The target was GDP-mannose pyrophosphatase from Pseudomonadota.

Target sequence: MRNPEDDHLYEATLSSETVFDGVVIKLFRDRIRLPDGSEGIREYIRHPGAVLIVAQLPDTRLLFVRQFRYALGRSVLELPAGRIDPGEAPGDCARRELLEETGYEARDWRPLGSIHTCVGYSDERIDVYLARELTEVGAEPDDGEFLEILSLTPDAAEQAARDGRVTDAKTLSALFLALPHLRG

Starting nanobody, numbered sequentially along the chain: QVQLVETGGGLVQAGGSLRLSCAASGNTSRIATMGWYRQAPGKQRELVAAISSSGRTNYADSVQGRFTISRDNAKNAVYLQMNSLTPEDTAVYFCNAARLLRHSEYGAKSYWGQGTQVTVSS

Predicted complex (target, then binder):
């Protein structure tokens, strides 16, 4: 059932086809009916969803990770993030990801909302959380994943965003959502 | 870690059949693709057949129509039915599984079995 607010913008699916079923990415191509009755083509990727954690240490610093992003051919500075497993609630995923990537647990969790990273060709949704009252308990990284853990003050993180040292869109968006809660 | 254990290899006469089985154990969540590769002496390892978690299959040209891959997601197992075998099918057959990475979001790690010998005599 579609939102009535969208009636004049709605695009109805006429047919759907999987055109690439890769190890990681599954690409679809749909024929659709545009609001004026004409036909169009939409190519897109479905994504299982992910979480992102703005994790603040008691001394106010935010935890970041650095990992190699093969598609860019270089390392990228990001907030901790990861895919939701089948059947896993986003909040449970956030706790698990924080522990696995950074080795921390947190006693105070606040959802900050959701973001979509690339609405033009993916339904990827990231649920953003603020985590506080962190306790270091030790990391056990998942097999095949390699990352560097570091921390920045909120001011340093904001400066890194403004001067281009952070280019990752989900990280920039999460910092924006978190700012009112980090000031204070 | 994912462990893969192959069974079903052996010696068979040309024109015969064999069925390979492979079971995955350990951390088997997020296994996306499972499949079979083979390596004959002096040759590179080559894909034989692969199957996605939704059941979509892919075959090497040299085995199309003779080999059938199937998968049991509940048992984390993959099977290769090999019919009409020829001496050119002689190789060590390796089970493969690709497990999706969590933190990289768009990657997978490959895991390999120890291999099982298939020998097709004239």
């Amino acid at each position: 059932m579609r939102n009535p607010e969208d009636d004049h913008l709605y695009e109805a699916t006429l047919s759907s086809e999987t055109v690439f079923d890769g190890v990681v990415i599954k690409l679809f191509r749909d024929r659709i009916r545009l609001p004026d009755g004409s036909e169009g083509i939409r190519e897109y990727i479905r994504h299982p969803g992910a979480v992102l954690i703005v994790a603040q240490l008691p001394d106010t610093r935010l935890l970041f990770v650095r990992q190699f992003r093969y598609a860019l051919g270089r390392s990228v500075l990001e907030l901790p993030a990861g895919r939701i497993d089948p059947g896993e609630a986003p909040g449970d995923c956030a706790r698990r990801e924080l522990l696995e990537e950074t080795g921390y647990e947190a006693r105070d969790w606040r959802p900050l909302g959701s973001i979509h990273t690339c609405v033009g060709y993916s339904d990827e949704r990231i649920d953003v959380y603020l985590a506080r009252e962190l306790t270091e308990v030790g990391a056990e990284p998942d097999d095949g994943e390699f990352l560097e853990i570091l921390s920045l003050t909120p001011d340093a993180a904001e400066q890194a965003a403004r001067d281009g040292r952070v280019t990752d869109a989900k990280t920039l968006s999460a910092l924006f959502l978190a700012l009112p809660h980090l000031r204070g | 870690q994912v462990q893969l254990v192959e069974t079903g290899g052996g010696l068979v006469q040309a024109g015969g059949s064999l069925r390979l089985s492979c079971a995955a154990s350990g951390n088997t969540s997020r296994i996306a693709t499972m499949g079979w590769y083979r390596q004959a002496p002096g040759k590179q390892r080559e894909l034989v057949a692969a199957i996605s978690s939704s059941g979509r299959t892919n075959y090497a040209d040299s085995v199309q129509g003779r080999f059938t891959i199937s998968r049991d997601n509940a048992k984390n197992a993959v099977y290769l039915q090999m019919n009409s075998l020829t001496p050119e099918d002689t190789a060590v057959y390796f089970c493969n599984a690709a497990r999706l990475l969590r933190h990289s979001e768009y990657g997978a790690k490959s895991y390999w079995g120890q291999g099982t010998q298939v020998t097709v005599s004239s």

All structures, and all gains, losses and neutral effects, were computed rather than measured.

## Step 1: R30K and K109R

Judged against the starting design, R30K with K109R diminished predicted binding. Originally, binder R30 and K109 formed salt bridges with target D142 and D143, respectively. Both replacements preserved charge, but the variant could not be placed reliably on the target, so contacts offered no explanation. The starting design remained the baseline.

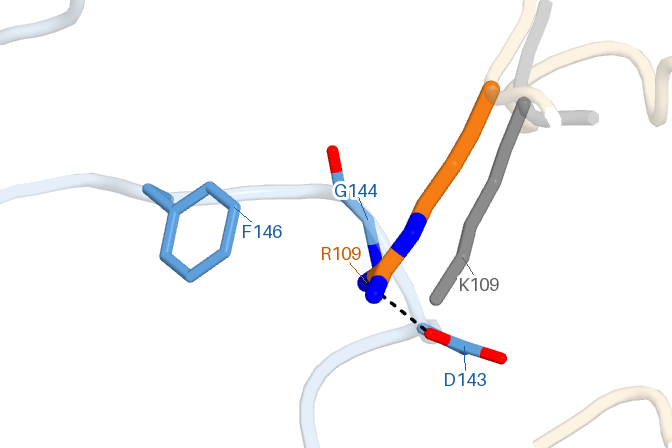
K109R near target D143, G144 and F146, with the old side chain gray, the new one orange and target residues blue. These views use one predicted model apiece and draw its polar contacts as dashes; the text counts only contacts that most of the models share.

## Step 2: A98D and S104N

With A98D and S104N in CDR3, predicted binding improved. Aspartate rested against target V23, which alanine had only grazed. Serine had made a backbone hydrogen bond with target R69; asparagine bonded to R69 and added backbone-mediated bonds with target F68 and E145. Closer packing, wider bonding or both may have helped. Both replacements entered the baseline.

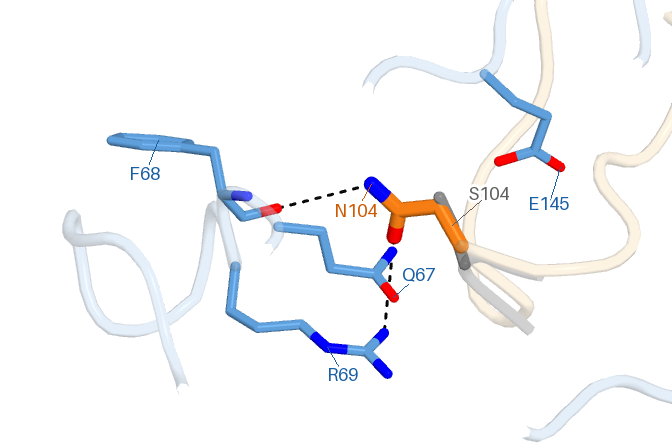
S104N near target Q67, F68, R69 and E145.

## Step 3: R102D and Y111W

R102D with Y111W was computed to be unfavorable. Arginine had formed salt bridges with target D85 and E100. Aspartate paired with target R96 instead, but lay near target E97, E100 and D142, which probably repelled it. Tryptophan exchanged tyrosine's hydrogen bond to target D143 for packing, and binder K109 lost its salt bridge there. Neither replacement was kept.

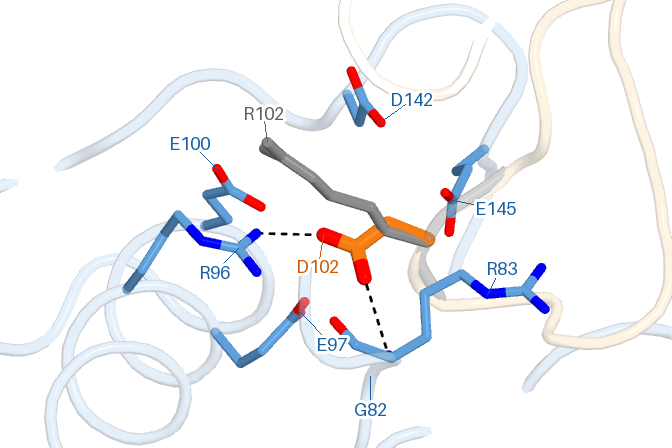
R102D among target R83, R96, E97, E100 and D142.

## Step 4: D98V and N104R

Following D98V and N104R, the modelled complex was far less stable. Valine preserved the packing against target V23. Arginine kept asparagine's bond to the target F68 backbone but lost those to target R69 and E145, suggesting that a long, positive side chain fitted this site poorly. The baseline stood.

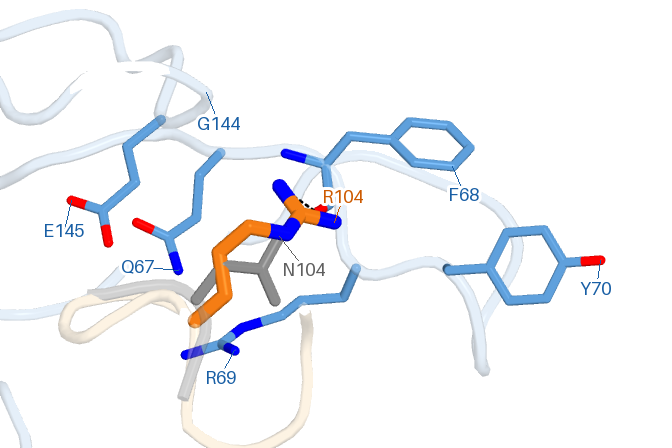
N104R near target F68, R69, Y70 and E145.

## Step 5: T33I and Y106I

Relative to the baseline, T33I with Y106I greatly diminished predicted binding. Tyrosine had lain against target V24, I25 and H47 and hydrogen-bonded to target E124. Isoleucine, lacking both ring and hydroxyl, contacted target E145 instead, and binder N104 lost bonds. Closer contact between binder I33 and target V23 did not rescue the pair, which was discarded.

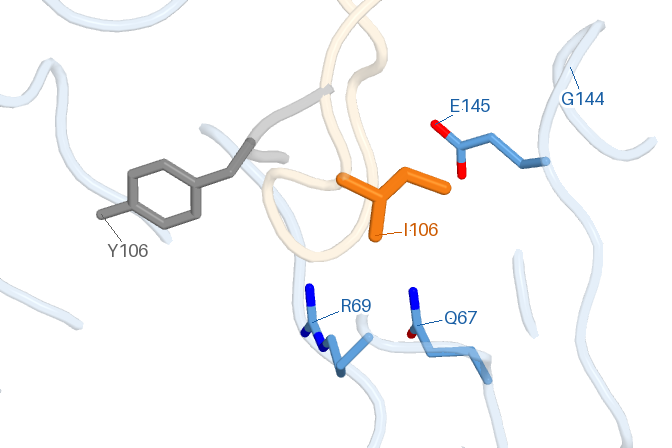
Y106I near target Q67, R69, G144 and E145, with the old binder superimposed on the new pose.

## Step 6: L101H and H103R

With L101H and H103R, predicted binding was essentially unaffected. Binder H101 met target G144 and E145 as leucine had. Binder R103 formed salt bridges with target E78 and E101, but gave up histidine's hydrogen bonds to target E97 and E100 and approached the target's positive R69. Gains and losses may have cancelled, and the baseline was retained.

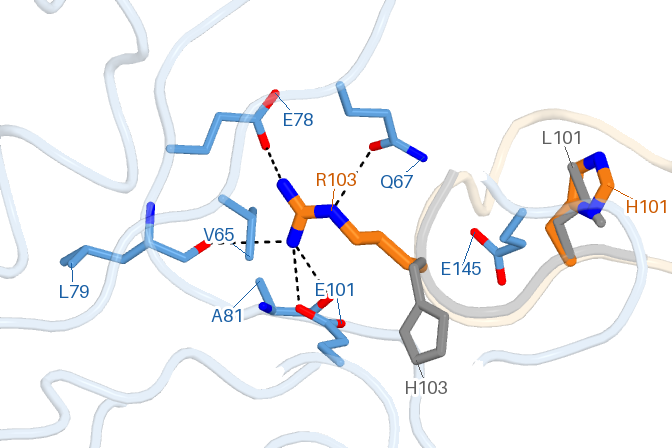
H103R and L101H with target Q67, E78, E101 and E145.

## Step 7: R56T and E105L

R56T with E105L was computed to be favorable. Glutamate had paired with target R69 but sat near the target's negative E124. Leucine removed both interactions and extended the packing from target R83 to A50, A81 and G82, suggesting that the site preferred a nonpolar group to a salt bridge.

In CDR2, threonine kept arginine's contact with target D21 and added a hydrogen bond to it, as did binder S52 and S54. Both replacements joined the baseline.

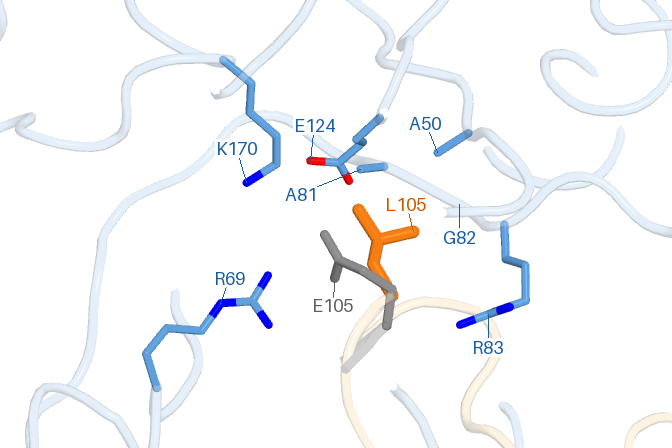
E105L among target A50, R69, A81, G82, R83 and E124.

## Step 8: R99F and N104E

After R99F and N104E, the modelled complex was less stable. Phenylalanine lost arginine's salt bridge with target D142 and found no lasting partner. Glutamate turned asparagine's hydrogen bond with target R69 into a salt bridge, but binder L100, L101 and L105 each lost some packing. The losses apparently outweighed the new bridge, and the pair was dropped.

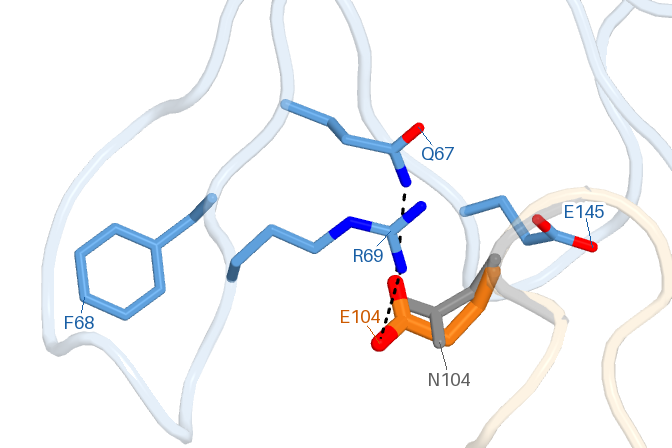
N104E near target Q67, F68, R69 and E145.

## Step 9: R30N and A32W

Compared with the baseline, R30N and A32W in CDR1 sharply reduced predicted binding. Asparagine traded arginine's salt bridge with target D142 for a hydrogen bond to target D85. Tryptophan maintained alanine's contact with target V23 and bonded to the target G22 backbone. Lost charge or added bulk may have been responsible. Neither replacement was adopted.

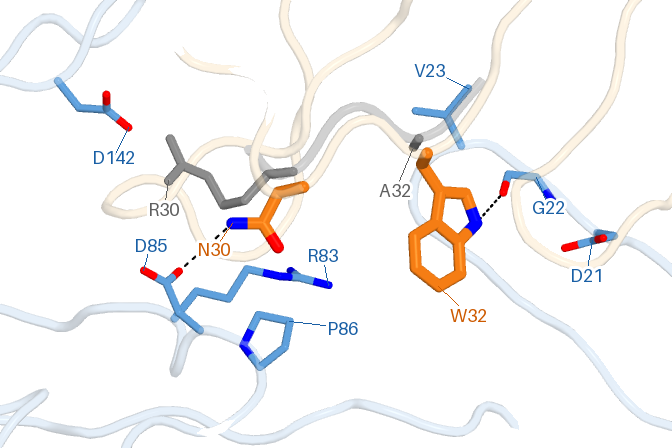
A32W and R30N with target G22, V23, D85 and D142.

## Step 10: T33I and L101R

With T33I and L101R, predicted binding suffered greatly. Isoleucine again pressed against target V23, while arginine retained leucine's contact with target E145 but not G144. These modest changes did not explain so large a decline. T33I had now appeared in two severe losses, though never alone. The baseline held.

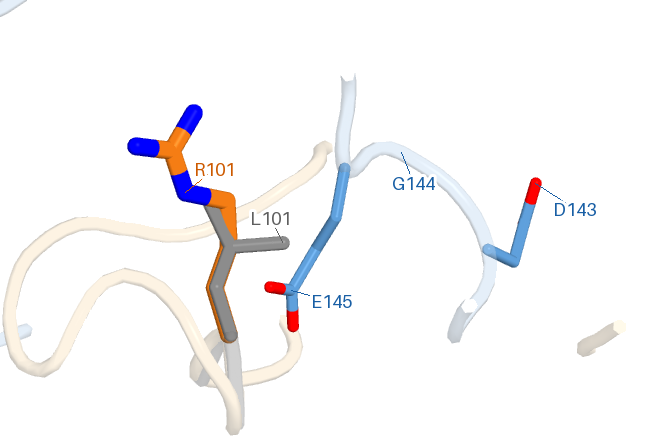
L101R beside target D143, G144 and E145.

## Step 11: S52G and Y106L

S52G with Y106L was computed to be strongly unfavorable. Glycine removed serine's hydrogen bond to target D21. Leucine touched target V24 but lost tyrosine's packing against target H47, R69 and E124, along with the hydrogen bond to E124. As in step 5, an aliphatic group seemed a poor substitute for tyrosine. The pair was set aside.

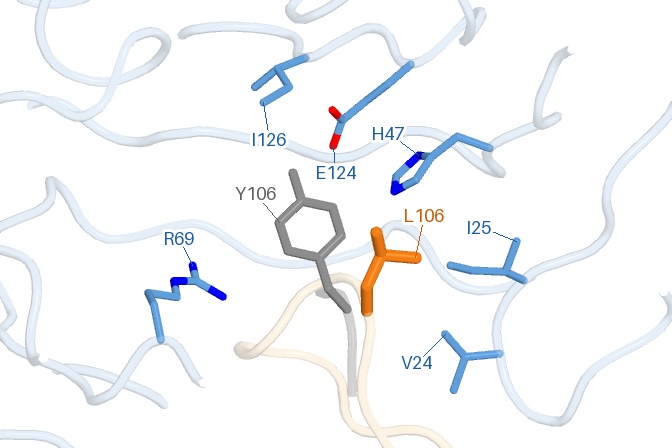
Y106L among target V24, H47, R69 and E124.

## Step 12: R99P and G107D

Following R99P and G107D, the modelled complex was less stable. Proline lost the salt bridge with target D142, and binder R30 shifted from that residue to target D85. Binder D107, like the glycine before it, only brushed the target. Leaving target D142 without either arginine plausibly contributed, and the baseline was unchanged.

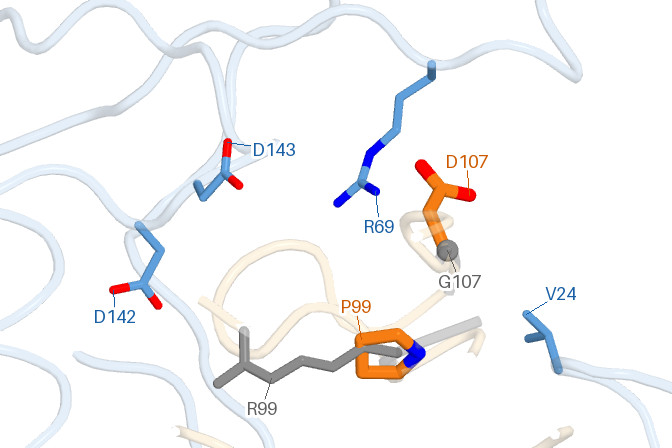
G107D and R99P with target V24, R69, D142 and D143.

## Step 13: T33S and L100G

Judged against the baseline, T33S with L100G weakened predicted binding. Serine, like threonine, made only glancing contact. Leucine had covered target V23 and V24, which glycine could not do without a side chain, so lost hydrophobic packing was the likelier cause. Neither replacement was carried forward.

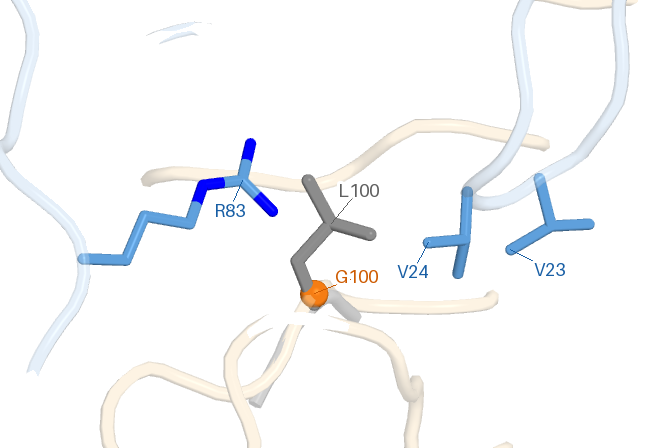
L100G near target V23, V24 and R83.

## Step 14: R102K and K109L

With R102K and K109L, predicted binding stayed about the same. Lysine kept arginine's salt bridge with target E100 but not D85. Leucine gave up the bridge to target D143 while lying against it and neighboring G144. The two lost bridges thus appeared dispensable or readily offset. The baseline was retained.

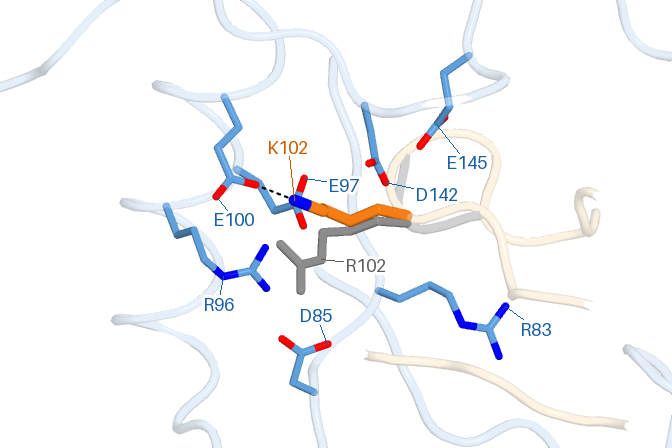
R102K among target R83, D85, R96 and E100.

## Step 15: A32S and R102S

A32S with R102S was computed to be favorable. Binder S32 preserved the contact with target V23 and added a hydrogen bond to its backbone. Binder S102 surrendered arginine's salt bridges but kept the backbone bonds, added hydrogen bonds to target E97 and the R83 backbone, and placed no charge beside target R96. Binder R30 took over the bridge to target D85, although it now neared R96 itself. A small, neutral side chain may have suited these mixed charges, but either serine could account for the gain. Both were kept.

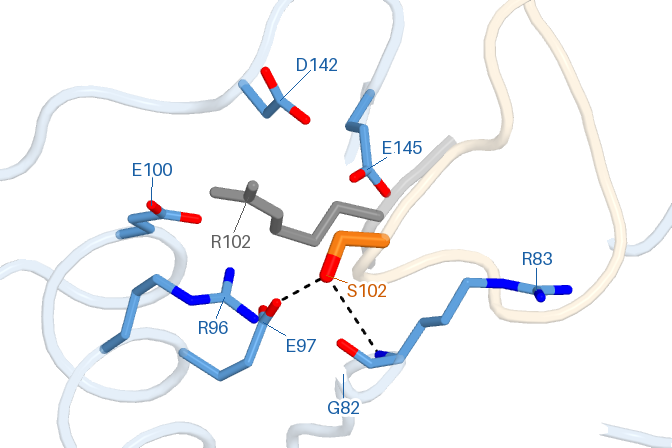
R102S among target R83, R96, E97 and E100.

## The resulting design

The best design carried A32S, R56T, A98D, R102S, S104N and E105L, and was predicted to bind far better than the starting nanobody.

Final sequence: QVQLVETGGGLVQAGGSLRLSCAASGNTSRISTMGWYRQAPGKQRELVAAISSSGTTNYADSVQGRFTISRDNAKNAVYLQMNSLTPEDTAVYFCNADRLLSHNLYGAKSYWGQGTQVTVSS

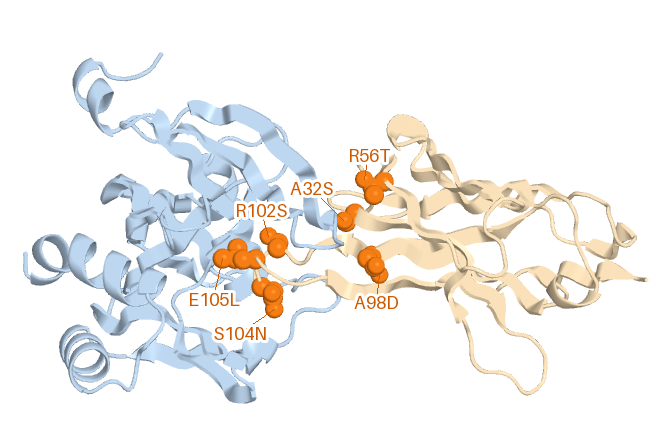
The final complex, with the target pale blue, the binder pale orange and side chains differing from the start as orange spheres.

Because replacements came in pairs, preferences at single positions remained inferences. CDR3 carried most of the interface. There, the predictions favored leucine at binder position 100 against target V23 and V24, leucine at 105 against target A50 and A81 through R83, and tyrosine at 106 reaching target H47 and E124. They also favored compact, neutral hydrogen-bonding groups: serine at binder 102 beside target R83 and E97, asparagine at 104 beside target R69, serine at 32 beside target V23, and hydroxyls at 52, 54 and 56 around target D21. Binder D98 added packing against target V23, while binder R30 and R99 supplied positive charge for target D142.

Binder positions 101, 103 and 109 tolerated some variation. The predictions disfavored designs that removed the arginines at 30 or 99, the leucine at 100 or the tyrosine at 106, and those that introduced aspartate at 102, long charged side chains at 104, arginine at 101, tryptophan at 32 or isoleucine at 33.